# Helices and a tail against an NTF2 family protein

An isoleucine on a loop offers a greasy handhold on our target, a nuclear transport factor 2 (NTF2) family protein from Flavobacteriaceae. An 88-residue minibinder gathers its helices around that side chain and lays a proline-rich tail across the rest of the site.

Target sequence: MLSTVLLLAVLACKESNEIDFDKEKQAILKLHKAQRDYHFDKDSIAFANQLSNQFISVNKGEIKKPERSHTISRYHNYFSSVEFLKWDDISDPVIRFSNDGSMAYTIVDKIVEVSNKAIEGSLSKDKTHFAWTAIYKKYGNEWKIDCVTSTNKPVKD

Starting binder: MSEESEEEIEEEFRLKFFLYLGDDGEEFLKKVKKEVRKKGLKFDRESLLLEALKIYSKETGETFNSVKEFIAYLDKQKKIPPPFSSSN

This is the structural model for those sequences.
Amino acid sequence: MLSTVLLLAVLACKESNEIDFDKEKQAILKLHKAQRDYHFDKDSIAFANQLSNQFISVNKGEIKKPERSHTISRYHNYFSSVEFLKWDDISDPVIRFSNDGSMAYTIVDKIVEVSNKAIEGSLSKDKTHFAWTAIYKKYGNEWKIDCVTSTNKPVKD
Amino acid sequence: MSEESEEEIEEEFRLKFFLYLGDDGEEFLKKVKKEVRKKGLKFDRESLLLEALKIYSKETGETFNSVKEFIAYLDKQKKIPPPFSSSN
């Protein structure tokens, strides 16, 4: 009785681990590529929708768990404040999966260039090199970003 | 269309101070608005920028010879937000 129940639980776990990692990689790549479109289209809601309800942001020595409405508002502010000239991968992202396919991470190497009009009307441009790790978790049939740890440095002309 | 409402001016400054100061921009704008209203000044760009310069100088110790110099300084200090971050 107990041995039969334990064996069935083990077999059920093994069946759930049959994963098409090529398909899952393409799903992550689709989300990754869509992020660029959301910046250029200034779609703060679509960009925020890639984040899980447990999202954690880590940068500059700080850990934050922003409320979803706060996140949407801040992306709206950012997207409204600038025009994007570049939001481009320097190299293909690294994409790796947990053995059970429940989690993935990407390593991203990105150039971001924006322009803005200063209050007095002159044009300003800024270029920043970002490198980040994005951790994805699969919730049902959907990948969401659970954590981003980001570093950056200015880009010299 | 030639005359801007207080709401339109406030939104412009909200976005600019967000770009210049990041998360600190919202609190900074609140201080500037408070001083403009306390002093009975018109709610316009000139008053907001002059009060912003005064408050910034007092809080940081930086000095500026003009509003133009102040704006140029802030534009140089601006930070691109980290990806997926709700703050700069």
């Amino acid at each position: 009785m107990l041995s039969t129940v334990l064996l069935l639980a083990v077999l059920a776990c093994k069946e759930s681990n049959e994963i098409d990692f090529d398909k899952e990689k393409q799903a992550i790549l689709k989300l990754h590529k869509a992020q660029r479109d959301y910046h250029f289209d200034k779609d703060s809601i679509a960009f925020a929708n890639q984040l899980s309800n447990q999202f954690i942001s880590v940068n500059k020595g700080e850990i934050k768990k922003p409320e979803r409405s706060h996140t949407i508002s801040r992306y709206h502010n950012y997207f409204s404040s600038v025009e994007f000239l570049k939001w481009d991968d320097i190299s293909d992202p690294v994409i790796r999966f947990s053995n059970d396919g429940s989690m993935a991470y990407t390593i991203v190497d990105k150039i971001v260039e924006v322009s803005n009009k200063a209050i007095e009307g002159s044009l300003s441009k800024d270029k920043t090199h970002f490198a980040w790790t994005a951790i994805y978790k699969k919730y049902g049939n959907e990948w969401k970003i659970d954590c981003v740890t980001s570093t950056n440095k200015p880009v010299k002309d | 269309m030639s005359e801007e409402s207080e709401e339109e001016i406030e939104e412009e400054f909200r976005l600019k101070f967000f770009l210049y100061l990041g998360d600190d921009g919202e609190e900074f704008l609140k201080k500037v608005k408070k001083e403009v209203r306390k002093k009975g000044l018109k709610f316009d760009r000139e008053s907001l920028l002059l009060e912003a310069l005064k408050i910034y100088s007092k809080e940081t110790g930086e000095t500026f010879n003009s509003v133009k110099e102040f704006i140029a300084y802030l534009d140089k200090q601006k930070k691109i937000p980290p990806p997926f971050s709700s703050s700069n």

Every structure and binding outcome here is computed, not measured. Each variant is made from, and compared with, the parent sequence, meaning the best design so far. Mutations are always in the binder.

## The first helix and the tail

Does L15Q retain less predicted affinity than the parent sequence? Yes, it retains less. In the binder's first helix, L15 rests against the target's N77 and S80 and makes a backbone hydrogen bond to S81. Glutamine only grazes S80 and S81, suggesting that leucine's fit matters even on this polar surface.

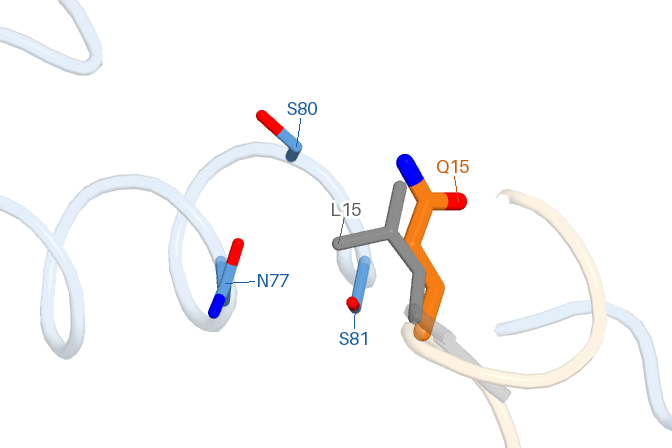
L15Q beside target N77, S80 and S81, with the old side chain gray, the new one orange and target residues blue. Throughout, dashed lines are the polar contacts of just the one model drawn; only those that persist from model to model count as bonds in the text.

What does I80T mean for binding? The prediction is essentially unaltered, and the parent stays. In the tail, I80 touches target Y78, V114, D126 and F130, while the smaller threonine keeps only F130. The contacts don't explain why that costs so little.

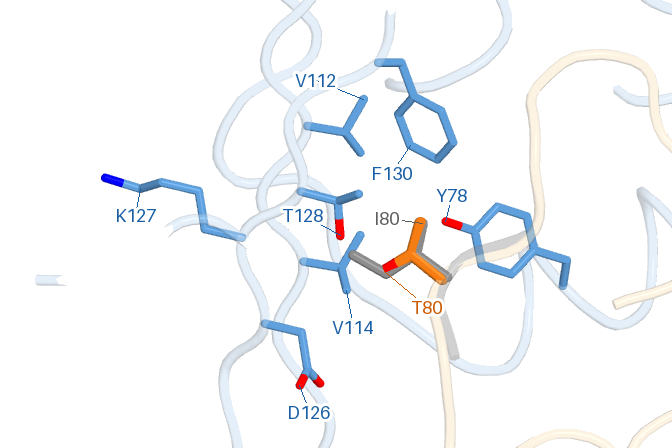
I80T among target Y78, V114, D126 and F130.

Is F18H/F84E favourable or unfavourable? Strongly unfavourable, with no reliable binding pose predicted. Binder F18 normally leans on target N77 and Y78, and binder F84 occupies a pocket lined by F47, L51, W132, I145 and V148. Burying a charge there is probably costly, though the two mutations cannot be separated.

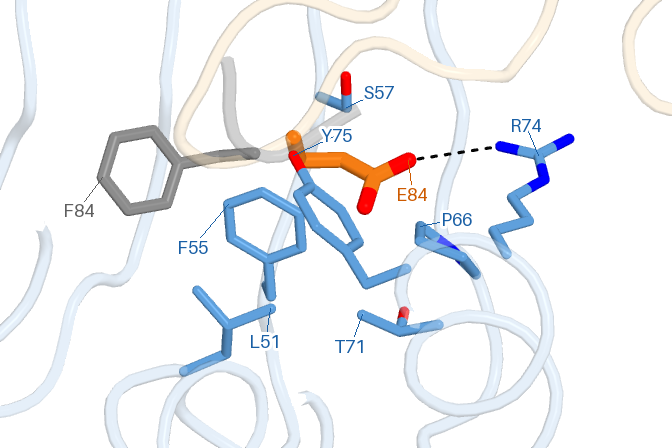
F84E near target L51, F55 and Y75.

Is L15F likely to hurt the interaction? Yes, badly: the prediction no longer settles on a convincing complex. A rigid aromatic ring may be too bulky for leucine's place against target N77, S80 and S81.

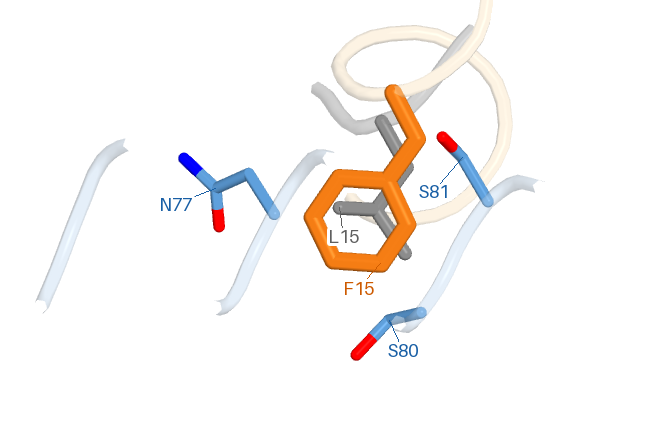
L15F beside target N77, S80 and S81.

## The target's isoleucine loop and tyrosines

What is the predicted effect of K16N? Positive. Like lysine, this first-helix asparagine hydrogen-bonds to the backbone of target K117 and touches I119, the loop isoleucine. It adds a hydrogen bond to target N116 and contact with A118. A short amide may suit the loop better, though those additions don't persist in later models. K16N is carried forward.

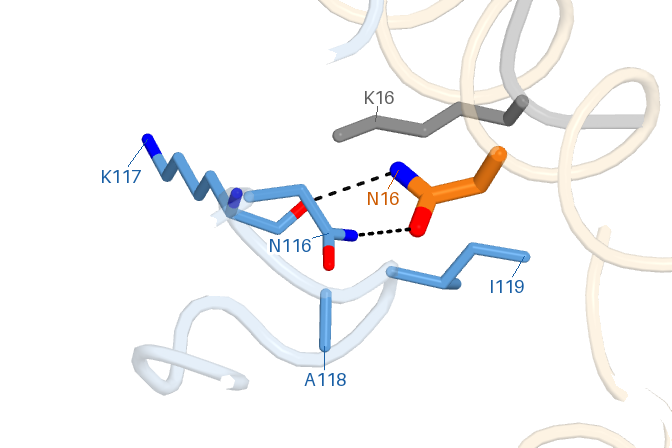
K16N alongside target N116, K117, A118 and I119.

Does L50R/P81Y hold less affinity than its parent? No, it is predicted to hold more, and both mutations are kept. Position 50, in the third helix, has no consistent target contact before or after. In the tail, Y81 retains proline's contacts with target R74 and Y78, reaches Y75 and adds a backbone hydrogen bond to Y78. Aromatic packing is a plausible explanation, but neither mutation is tested alone.

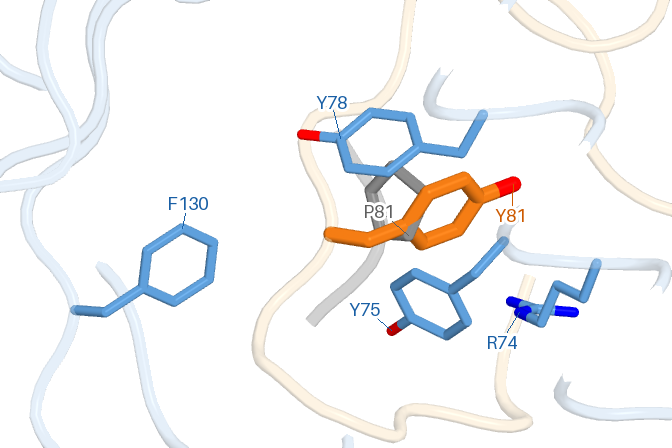
P81Y with target R74, Y75, Y78 and F130.

## Along the proline-rich tail

How does binding fare with I80F/Y81F? It is predicted to fall. The parent's I80 spans target V112, V114, D126, K127, T128 and F130, whereas phenylalanine touches only D126. Binder F81 still meets target R74 and Y78 but loses Y75 and the backbone hydrogen bond. Being hydrophobic is apparently not enough here.

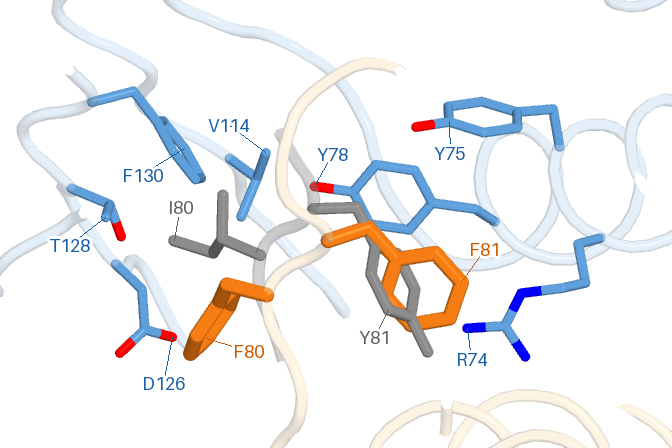
I80F/Y81F among target R74, Y75, Y78, D126 and F130.

Does the prediction count I80N/S85F as favourable or unfavourable? Unfavourable. Binder N80 trades isoleucine's broad contact for packing and a hydrogen bond with target T128. Binder F85 lies against target R74, Y75 and Y78, without serine's backbone hydrogen bonds to R74 and Y75. The binder's Y81 also loses touch with R74 and Y75, so the rings may be competing for space.

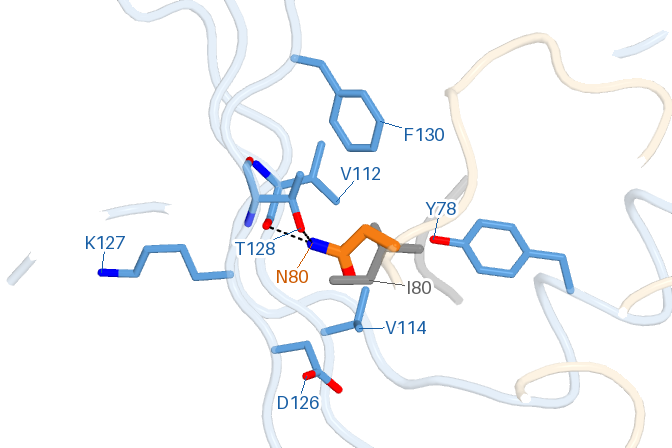
I80N near target V112, V114, T128 and F130.

Should we expect N16E/P82I to hurt the interaction? Yes, it likely does. Binder E16 adds contacts with target N116 and A118. In the tail, I82 reaches target N59 and K60 but gives up proline's contact with S150 and backbone hydrogen bond to Y75. Proline's stiffness may help shape the tail, although either mutation could be responsible.

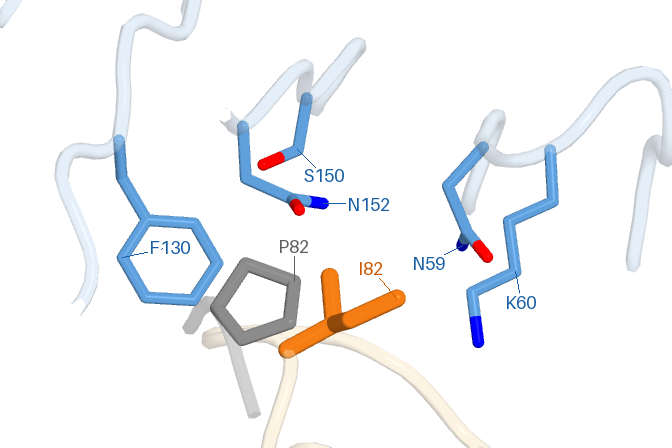
P82I near target N59, K60, F130 and S150.

## The first helix and the tail's outer stretch

What is the modelled effect of F13D/N88Q? Negative, and severely so, with no trustworthy pose. The parent's F13 covers target I119, and its terminal N88 makes a backbone hydrogen bond to target K60. Aspartate seems a poor partner for isoleucine, but its share of the loss is unknown.

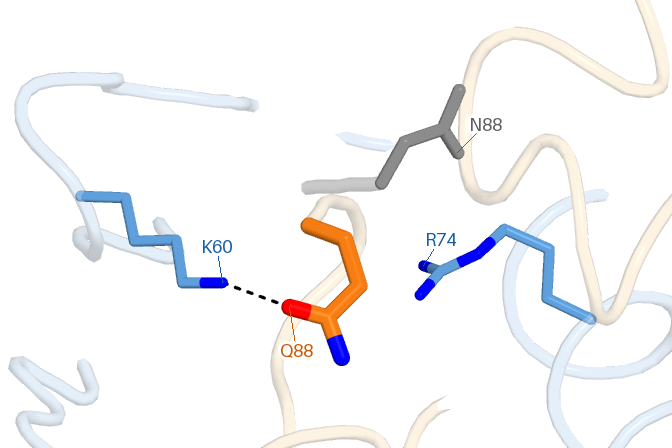
N88Q with target K60 and R74.

Is F17Y/S86D left with less predicted affinity than the parent sequence? Yes, far less, and its placement becomes uncertain. Binder F17 ordinarily touches target I119, while binder S86 sits against target K64 and P66, with a backbone hydrogen bond to S57. The added hydroxyl, the added charge or both may fit poorly.

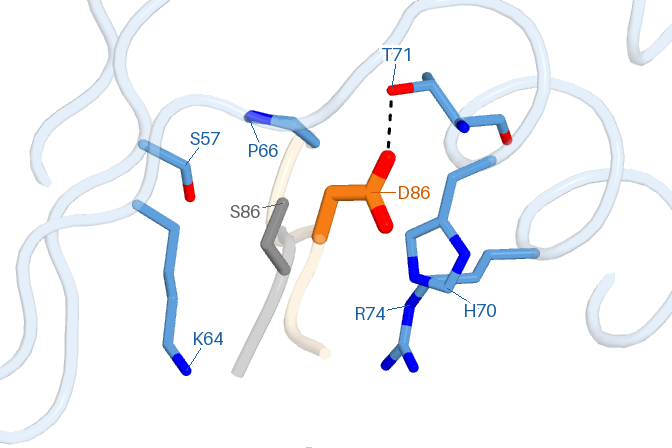
S86D near target S57, K64 and P66.

What is the consequence of L15W/F84D? Greatly reduced predicted binding, without a dependable pose. Tryptophan brings a large ring to leucine's spot by target S80 and S81, and aspartate replaces the ring facing target F47, L51 and F55. This echoes L15F and F18H/F84E, again suggesting crowding, buried charge or both.

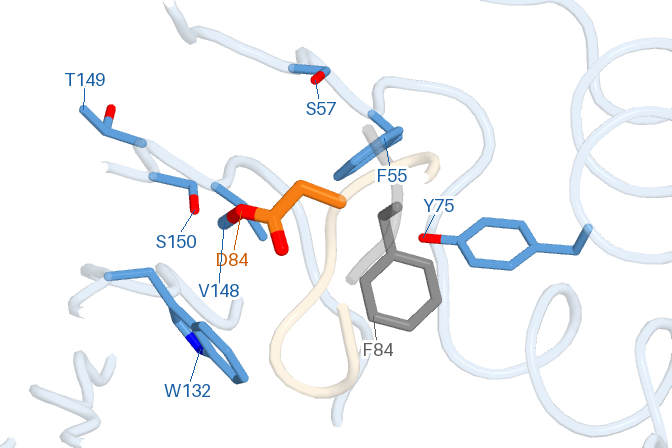
F84D among target F55, Y75, W132 and V148.

## The fourth helix and the tail beyond it

Is K78G favourable or unfavourable for binding? Very unfavourable, by prediction. At the tail's base, K78 hydrogen-bonds to target N116 and S124 and forms a salt bridge with D126. Glycine makes no lasting contact, the binder shifts, and its I80 leaves target V112 and V114. The lysine appears to anchor the tail.

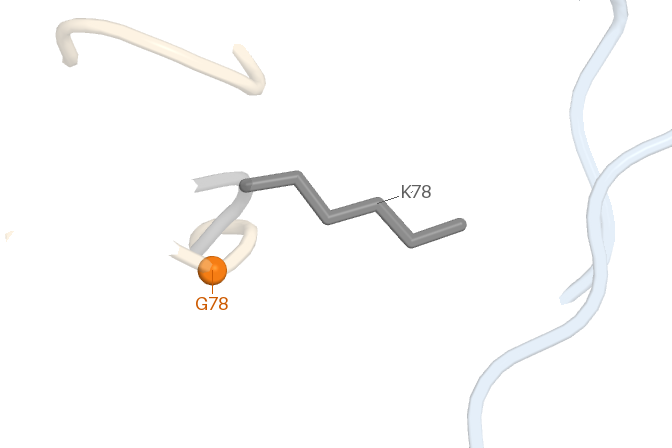
K78G, with the old binder laid onto the new pose.

Would N16F/Y81M be expected to weaken the interaction? Yes, it probably would. Binder F16 touches target I119 just as asparagine does. Binder M81 still meets target R74, Y75 and Y78 but lacks the backbone hydrogen bond to Y78. Elsewhere, binder F17 loses target I119, so small losses in both regions may add up.

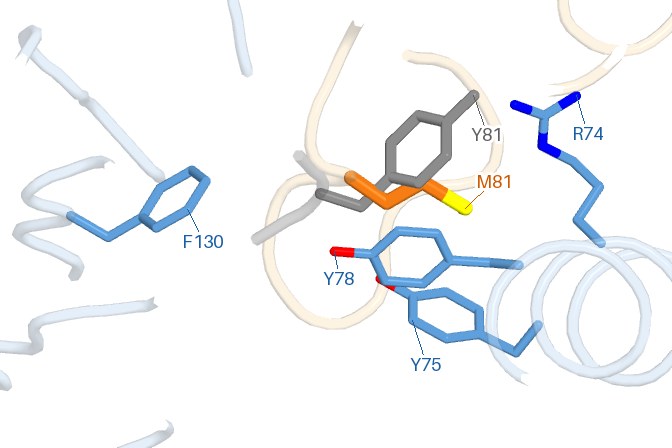
Y81M with target R74, Y75, Y78 and F130.

What is the computed effect of I71A/F84G? Positive, and both mutations join the parent sequence. In the fourth helix, A71 settles against target E120, which isoleucine only brushes. Binder G84 gives up the hydrophobic pocket but keeps a backbone hydrogen bond to target Y75.

Meanwhile, binder Y20 and R45 gain hydrogen bonds to the backbone of target I119, and binder D75 gains one to target N116. Smaller residues may let the binder seat more closely. Neither mutation can take sole credit, but the ring at 84 is evidently dispensable in this combination.

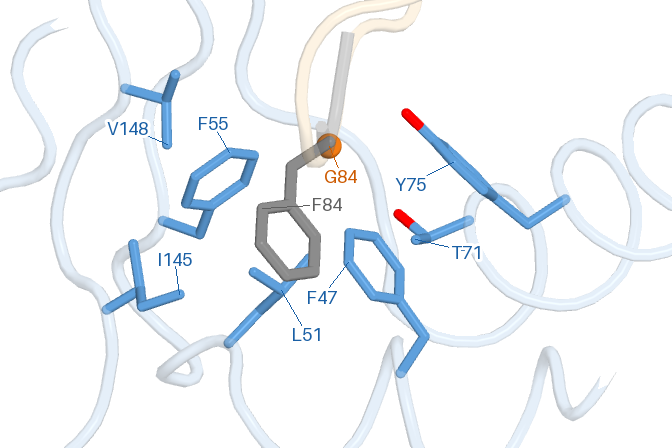
F84G among target F47, L51, F55, Y75, I145 and V148.

Does D75L retain less predicted affinity than its parent? Yes, much less. The fourth helix's D75 hydrogen-bonds to target N116 and S124, despite sitting near the like-charged D126. Leucine merely touches target A118. Those hydrogen bonds seem to be worth more than relief from the repulsion.

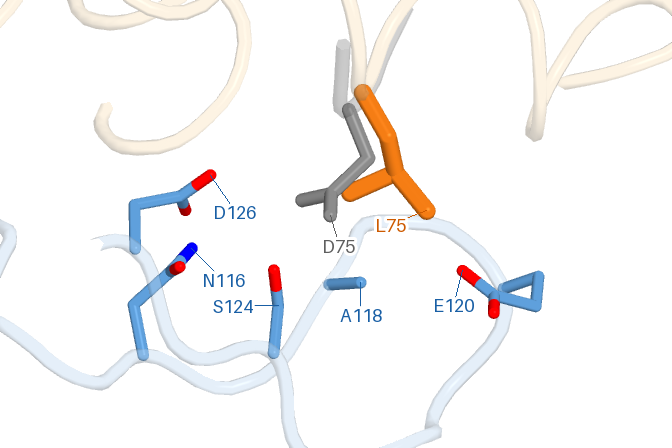
D75L near target N116, A118, S124 and D126.

## The whole interface

The best design carries K16N/L50R/I71A/P81Y/F84G. Its interface is confidently predicted and ranks far above that of the starting binder.

Final sequence: MSEESEEEIEEEFRLNFFLYLGDDGEEFLKKVKKEVRKKGLKFDRESLLREALKIYSKETGETFNSVKEFAAYLDKQKKIYPPGSSSN

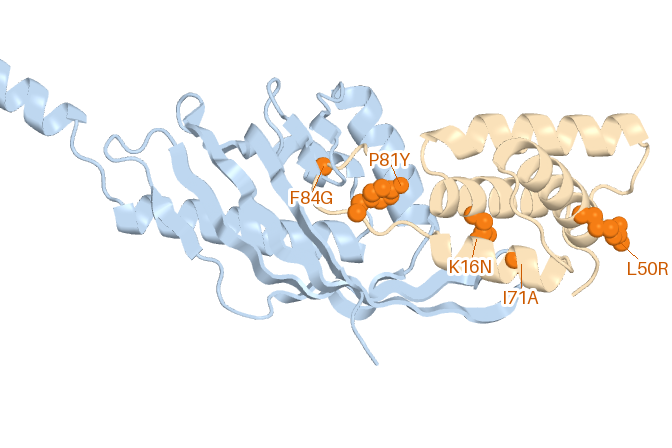
The final complex, with the target pale blue, the binder pale orange and side chains that differ from the start as orange spheres.

The predictions favour a binder that surrounds target I119 with hydrophobic side chains, here F13, F17, Y20 and L49. In the first helix, they prefer asparagine to lysine at 16, and leucine to glutamine or a large ring at 15. Binder D75 and K78 supply polar anchors to target N116 and S124, with K78 also pairing with target D126, and losing either is costly.

In the tail, isoleucine at 80 covers the target's strands, though threonine is tolerated in the starting design. Paired mutations give more tentative support to tyrosine at 81, proline at 82, serines at 85 and 86, and small residues at 71 and 84. With the same caution, the predictions argue against acidic side chains at 13, 84 and 86, each of which faces nonpolar parts of the target.